Substitutions in a nanobody designed against archaeal ribosomal protein eL30

The target was the archaeal large ribosomal subunit protein eL30: MPKAKVRIEDELKILVNTGKVILGAKRTLHMLKLGKLKMVIVAKNCPSPYYEDIIETCEIANVPYIIYSGSGKALGFACKRPHVISALGIIDFGSSRLDTFIERKQEKGAE

The starting binder was a nanobody (VHH): QVQLQESGGGLVQPGGSLRLSCAASGTVVILGRMGWYRQAPGKERELVASITSLGNTNYAESVEGRFTISRDNVKNTLYLQMNSLKPEDTAMYYCRDIFFNSWGQGTQVTVSS

The site centered on the target strand Y65 to Y68 and the helix bearing Y51, I55 and E59. The binder's CDR1 lay along the strand, CDR2 met the helix, and CDR3 covered a largely hydrophobic patch around target P64 and F101. Numbering is sequential along each chain, not by an antibody scheme. Every structure and binding outcome here was predicted by computation, and none was measured. Each mutant was made from the best design so far, called the parent, and compared with it.

The first mutant combined G26->W and V28->H in CDR1. Binder G26 had only grazed target K5, and V28 had made a backbone hydrogen bond to target S69. The pair was predicted to boost binding and was carried forward. The tryptophan rested on target V6, I8, I66 and F101, while the histidine lay against target Y68 and hydrogen-bonded to E9. Both hydrophobic burial and the new polar contact may have contributed.

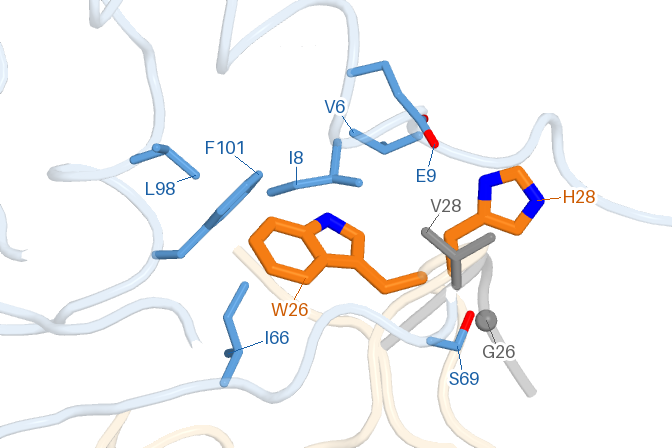
G26->W and V28->H near target I8, E9, S69 and F101, with old side chains gray, new ones orange and target residues blue. Each close-up shows one of several predicted models, with close polar atoms joined by dashes; a bond that most other predictions lack is treated as absent in the text.

R33->N replaced a CDR1 arginine that formed a salt bridge with target E59 and a hydrogen bond with target N62. It was computed to be strongly unfavorable. The asparagine scarcely reached target E59 or Y65, and binder T52 also lost contact with E59. A short, neutral amide probably could not stand in for the long, charged arginine.

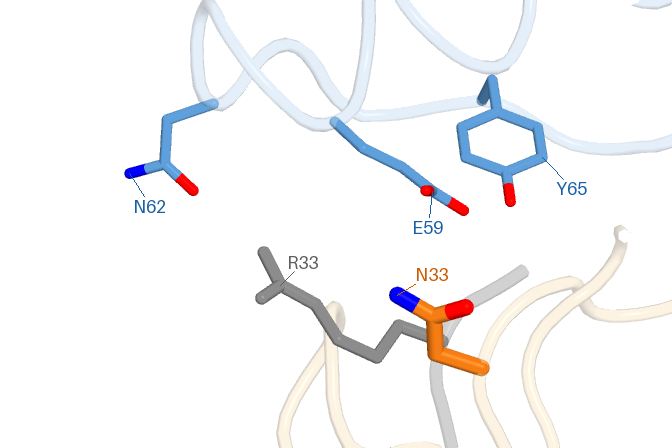
R33->N beside target E59, N62 and Y65.

G32->N in CDR1 was paired with F99->I in CDR3. The glycine had brushed target Y65, and the phenylalanine had covered target E59 and N62 through Y65. The mutant was predicted to diminish binding sharply. No reliable bound arrangement emerged, so crowding at position 32 could not be distinguished from loss of the aromatic ring.

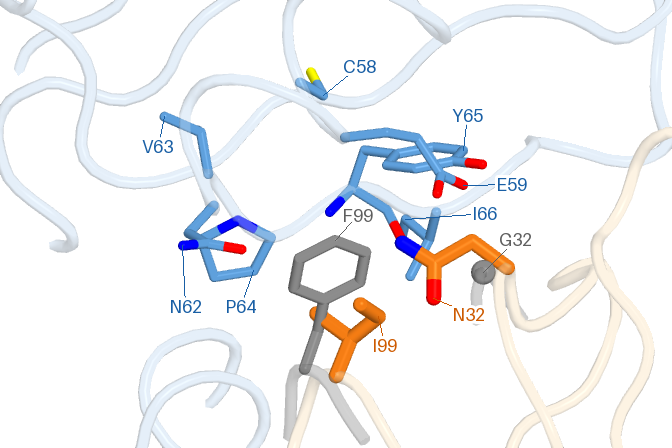
G32->N and F99->I near target E59, N62, P64 and Y65.

I30->M in CDR1 came with L54->Y in CDR2. Binder I30 had touched target I67 and S69, pairing backbones with I67, and binder L54 had rested on target I55 and E56. The combination was computed to be highly unfavorable, and the binder could not be placed with confidence. Either longer side chain might have fitted poorly.

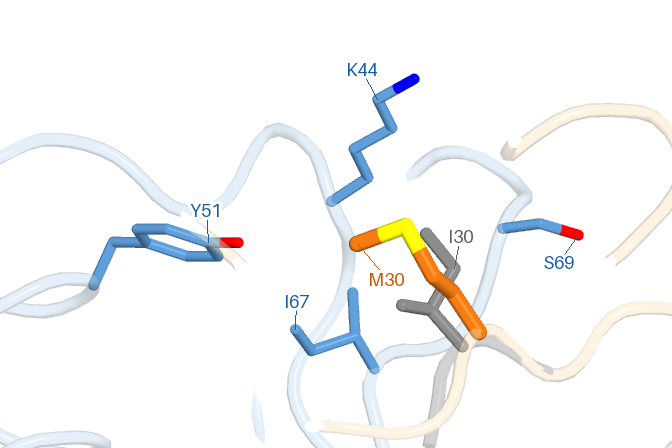
I30->M among target K44, Y51, I67 and S69.

I30->K changed only the isoleucine that lay against target I67 and S69. It was predicted to diminish binding greatly, again without a dependable model of the complex. Both replacements tried here were flexible and unbranched, suggesting that a beta-branched hydrophobic residue suited the pairing with the target strand.

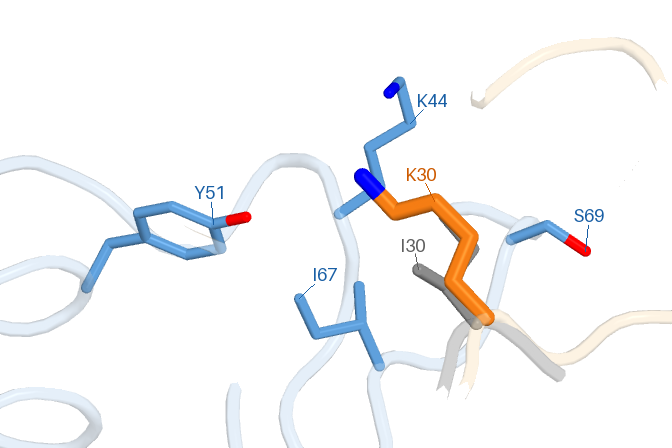
I30->K with target K44, Y51, I67 and S69.

T27->S removed a methyl group from a CDR1 residue whose backbone hydrogen-bonded to that of target V6. The substitution was computed to be favorable and entered the parent. The serine only skimmed target A4, V6 and I8, but binder Q1 gained contact with target F101, and binder S53 a backbone hydrogen bond to target Y65. The benefit may have come indirectly, from a small adjustment in how the binder sat.

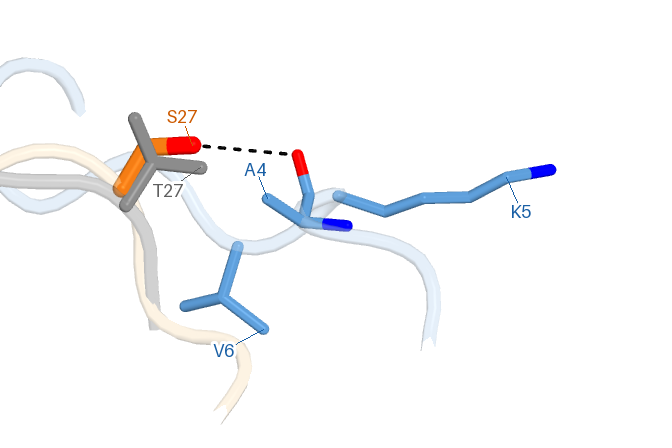
T27->S next to target A4, K5 and V6.

R96->K exchanged basic residues in CDR3, where the arginine had formed a salt bridge with target E107. It was predicted to boost binding and was retained. The lysine paired with target E103 instead, and new backbone hydrogen bonds joined binder F99 to target E103 and binder N101 to target F101. The change of partner plausibly aligned CDR3 with this target segment, outweighing lost packing on target M39 and E59.

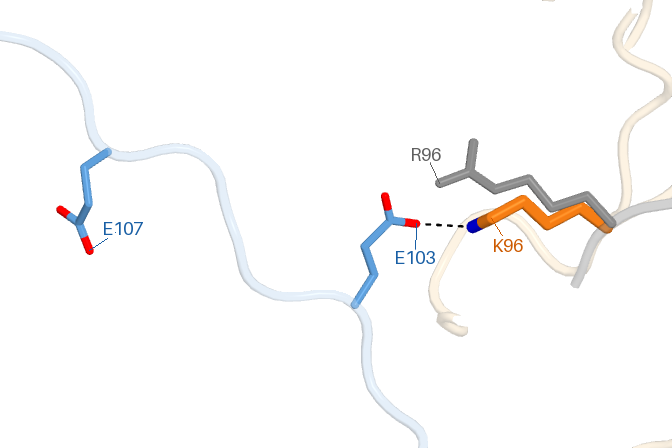
R96->K with target E103 and E107.

F99->Y added a hydroxyl to the CDR3 ring lying on target N62, V63, P64 and Y65. This was computed to be unfavorable. The tyrosine gained a hydrogen bond to target N62 but no longer packed against Y65. The new bond may not have repaid the lost contact and the cost of partly burying a polar group.

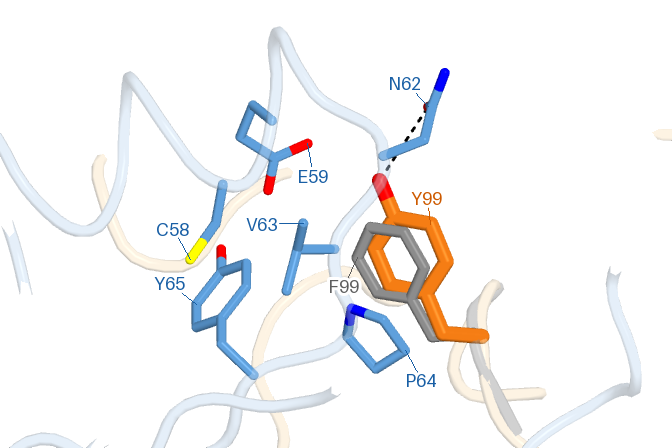
F99->Y against target N62, V63, P64 and Y65.

S53->F altered a CDR2 serine that both touched and hydrogen-bonded to target Y65. It was predicted to diminish binding markedly. The phenylalanine reached target I55, Y65 and I67, but the serine's side-chain hydrogen bond vanished, as did the salt bridge from binder R33 to target E59. The ring apparently won its contacts by disturbing more valuable ones.

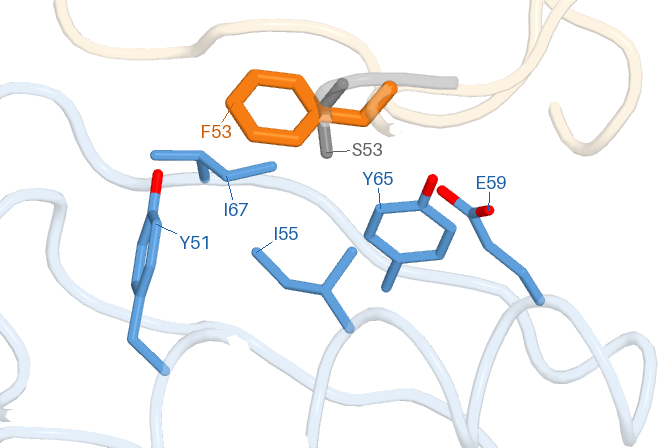
S53->F near target I55, E59, Y65 and I67.

F100->M replaced the CDR3 phenylalanine that contacted target I66 and F101. The substitution was computed to be roughly neutral, and the parent was kept. The methionine lay on target F101 and I102, suggesting that another large hydrophobic side chain could offer comparable packing.

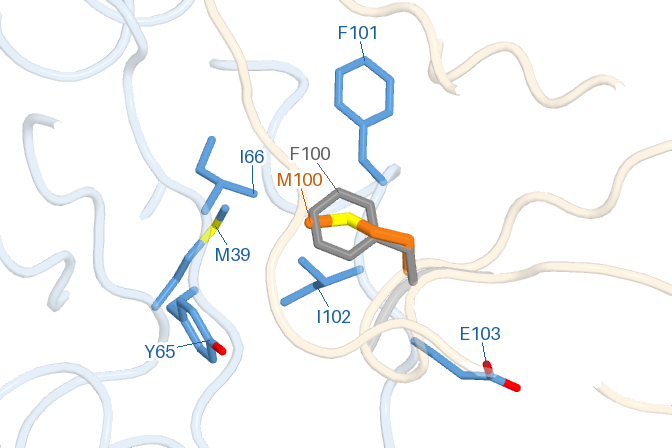
F100->M amid target M39, I66, F101 and I102.

W26->G restored the starting residue where tryptophan had packed against target I8, L98 and F101 and hydrogen-bonded to the V6 backbone. The reversion was predicted to diminish binding severely and left the binder's placement uncertain. As a single change, it isolated the importance of the tryptophan, which likely anchored CDR1 in this hydrophobic patch.

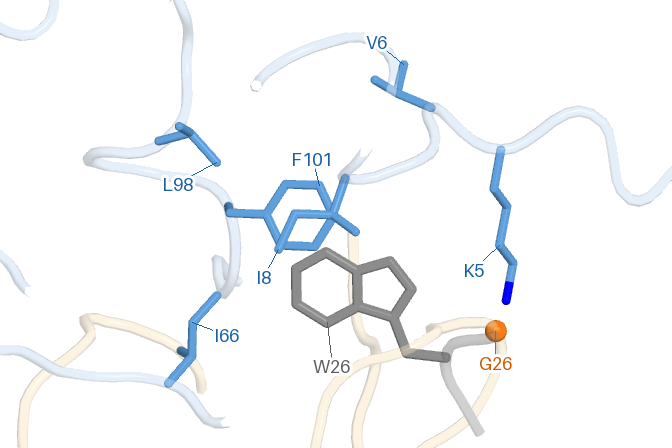
W26->G beside target V6, I8, L98 and F101.

R33->H and F100->I were introduced together. The arginine had been salt-bridged to target E59, and the phenylalanine had touched target I66 and F101. The mutant was computed to be strongly unfavorable. The histidine offered target E59 a hydrogen bond in place of the salt bridge, and the isoleucine kept only target F101. Loss of charge would agree with R33->N, although reduced packing could also have mattered.

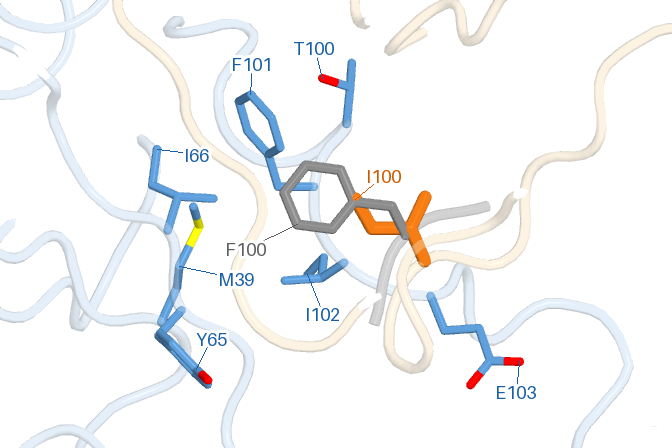
F100->I near target I66, F101 and I102.

K96->L put a nonpolar residue in place of the CDR3 lysine paired with target E103. It was predicted to diminish binding greatly. The leucine found no lasting contact, and several hydrogen bonds disappeared, including the backbone bond from binder F99 to target E103. This supported the inference that the salt bridge helped position CDR3.

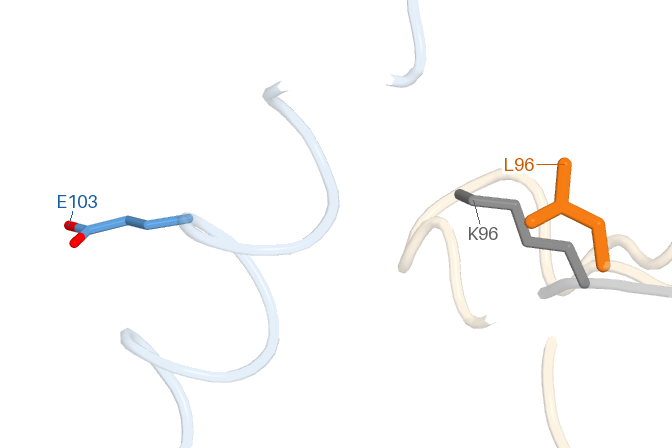
K96->L and target E103.

H28->V reverted the CDR1 histidine that hydrogen-bonded to target E9 and lay against E9 and Y68. The reversion was computed to be unfavorable. The valine preserved contact with target Y68 and the backbone bonds to S69 but lost E9. The histidine's advantage therefore probably lay in reaching that carboxylate.

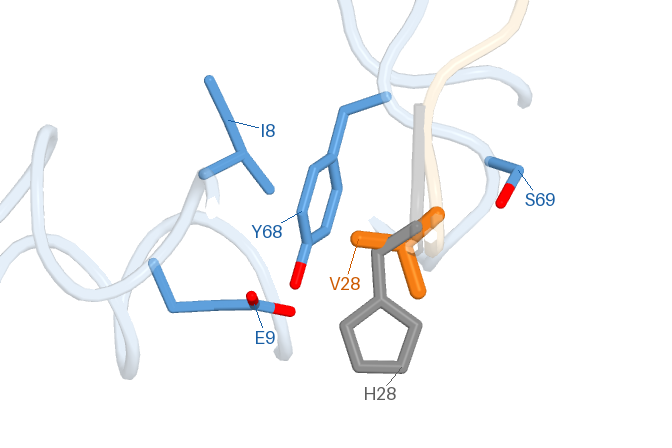
H28->V with target E9, Y68 and S69.

L54->N changed the CDR2 leucine resting on target helix residues Y51, E52, I55 and E56. It was predicted to diminish binding sharply. Although similar in size, the asparagine made no persistent contact, presumably because an amide prefers water to the nonpolar parts of this helix face.

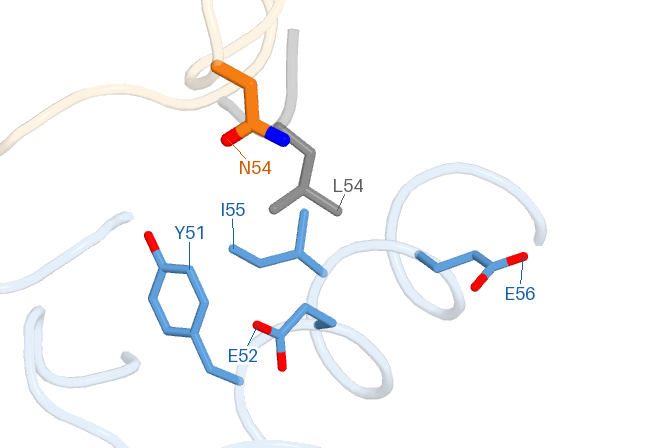
L54->N beside target Y51, E52, I55 and E56.

N101->V replaced a CDR3 asparagine that hydrogen-bonded to the backbone of target T100, paired backbones with target F101, and touched F101, I102 and E103. It was predicted to boost binding, and the mutant became the parent. The valine kept all of these contacts except the bond to T100. No new contact explained the gain, though valine's hydrophobicity and preference for an extended backbone may have helped.

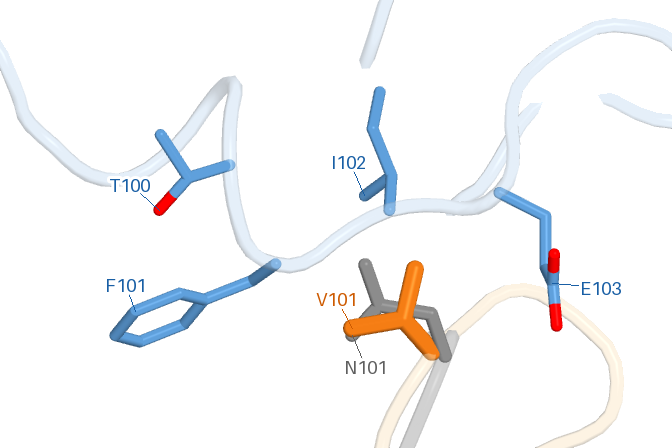
Binder N101->V alongside target T100, F101, I102 and E103.

W26->M was combined with V101->L. The tryptophan had engaged target V6, I8, L98 and F101, and the valine target F101 through E103. The pair was computed to be highly unfavorable. The methionine retained only target I8 and F101, the leucine's packing shifted from target F101 toward R104, and binder K96 lost its salt bridge. A weaker CDR1 anchor, a displaced CDR3 or both could have been responsible.

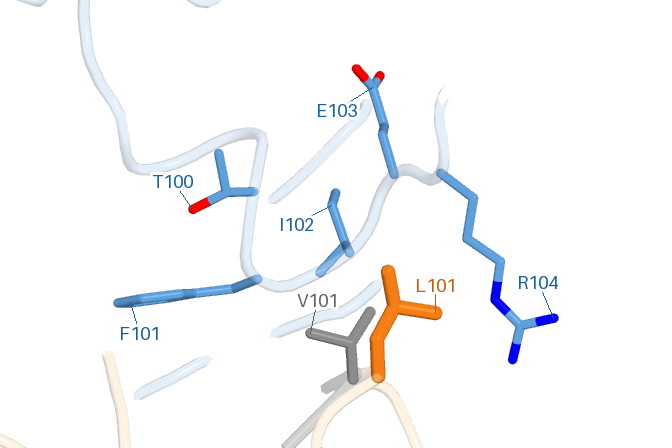
Binder V101->L near target F101, I102, E103 and R104.

G32->S and R33->K changed adjacent CDR1 residues, which had respectively grazed target Y65 and formed the salt bridge with target E59. Together they were predicted to diminish binding severely. The serine packed against target Y65 and hydrogen-bonded to its backbone, but the lysine missed E59, and binder S53 lost its backbone bond to Y65. Arginine's reach may have mattered as well as its charge, or the serine may have displaced its neighbors.

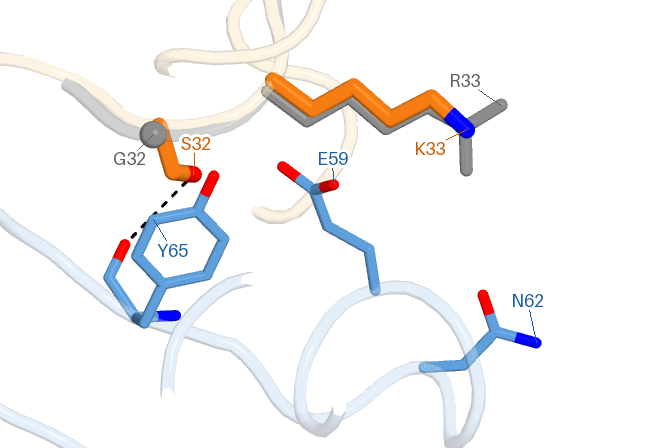
G32->S and R33->K with target E59, N62 and Y65.

V29->T swapped a methyl for a hydroxyl on the CDR1 valine lying against target I8 and I66. It was computed to be strongly unfavorable. The threonine touched the same two residues, so the contacts alone did not explain the result. Burying a hydroxyl between two isoleucines was a plausible cost.

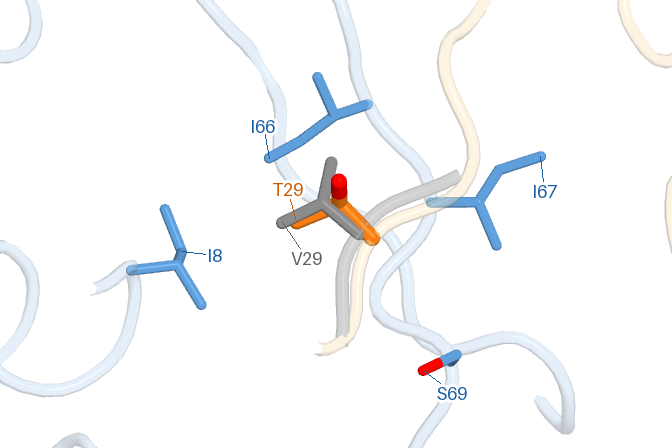
V29->T near target I8, I66, I67 and S69.

The best design carried G26->W, T27->S, V28->H, R96->K and N101->V, which together were predicted to boost binding greatly over the start, with a confidently modelled interface. Its sequence was: QVQLQESGGGLVQPGGSLRLSCAASWSHVILGRMGWYRQAPGKERELVASITSLGNTNYAESVEGRFTISRDNVKNTLYLQMNSLKPEDTAMYYCKDIFFVSWGQGTQVTVSS

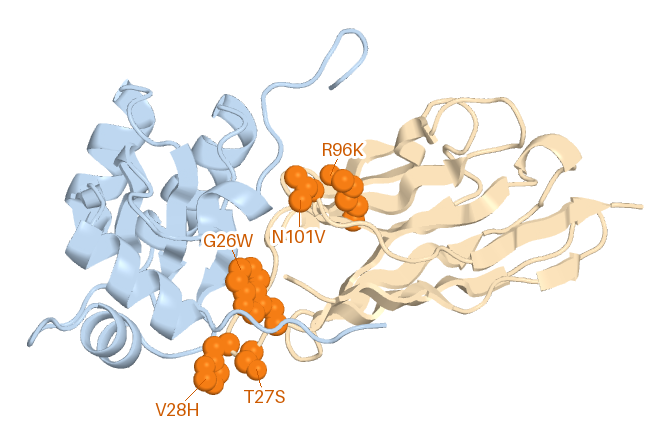
The whole final complex, with the target pale blue, the binder pale orange and side chains that differ from the start as orange spheres.

Overall, the predictions favored a binder that paired its backbone with target I67 and S69 through CDR1 and with target F101 and E103 through CDR3, and surrounded those bonds with hydrophobic packing. On the binder, this meant tryptophan at 26 for target I8, L98 and F101, nonpolar beta-branched residues at 29, 30 and 101, leucine at 54 against the helix, phenylalanine at 99, and phenylalanine or methionine at 100. Three target glutamates were best met by particular binder partners: E9 by H28, E59 by R33 and E103 by K96. Serine was preferred at binder positions 27 and 53, while glycine at 32 was never changed alone. The predictions argued against removing either salt bridge, stripping the side chain from 26, putting a bulky ring at 53, or adding polar groups at 29, 30, 54 or 99, even when the shape barely changed.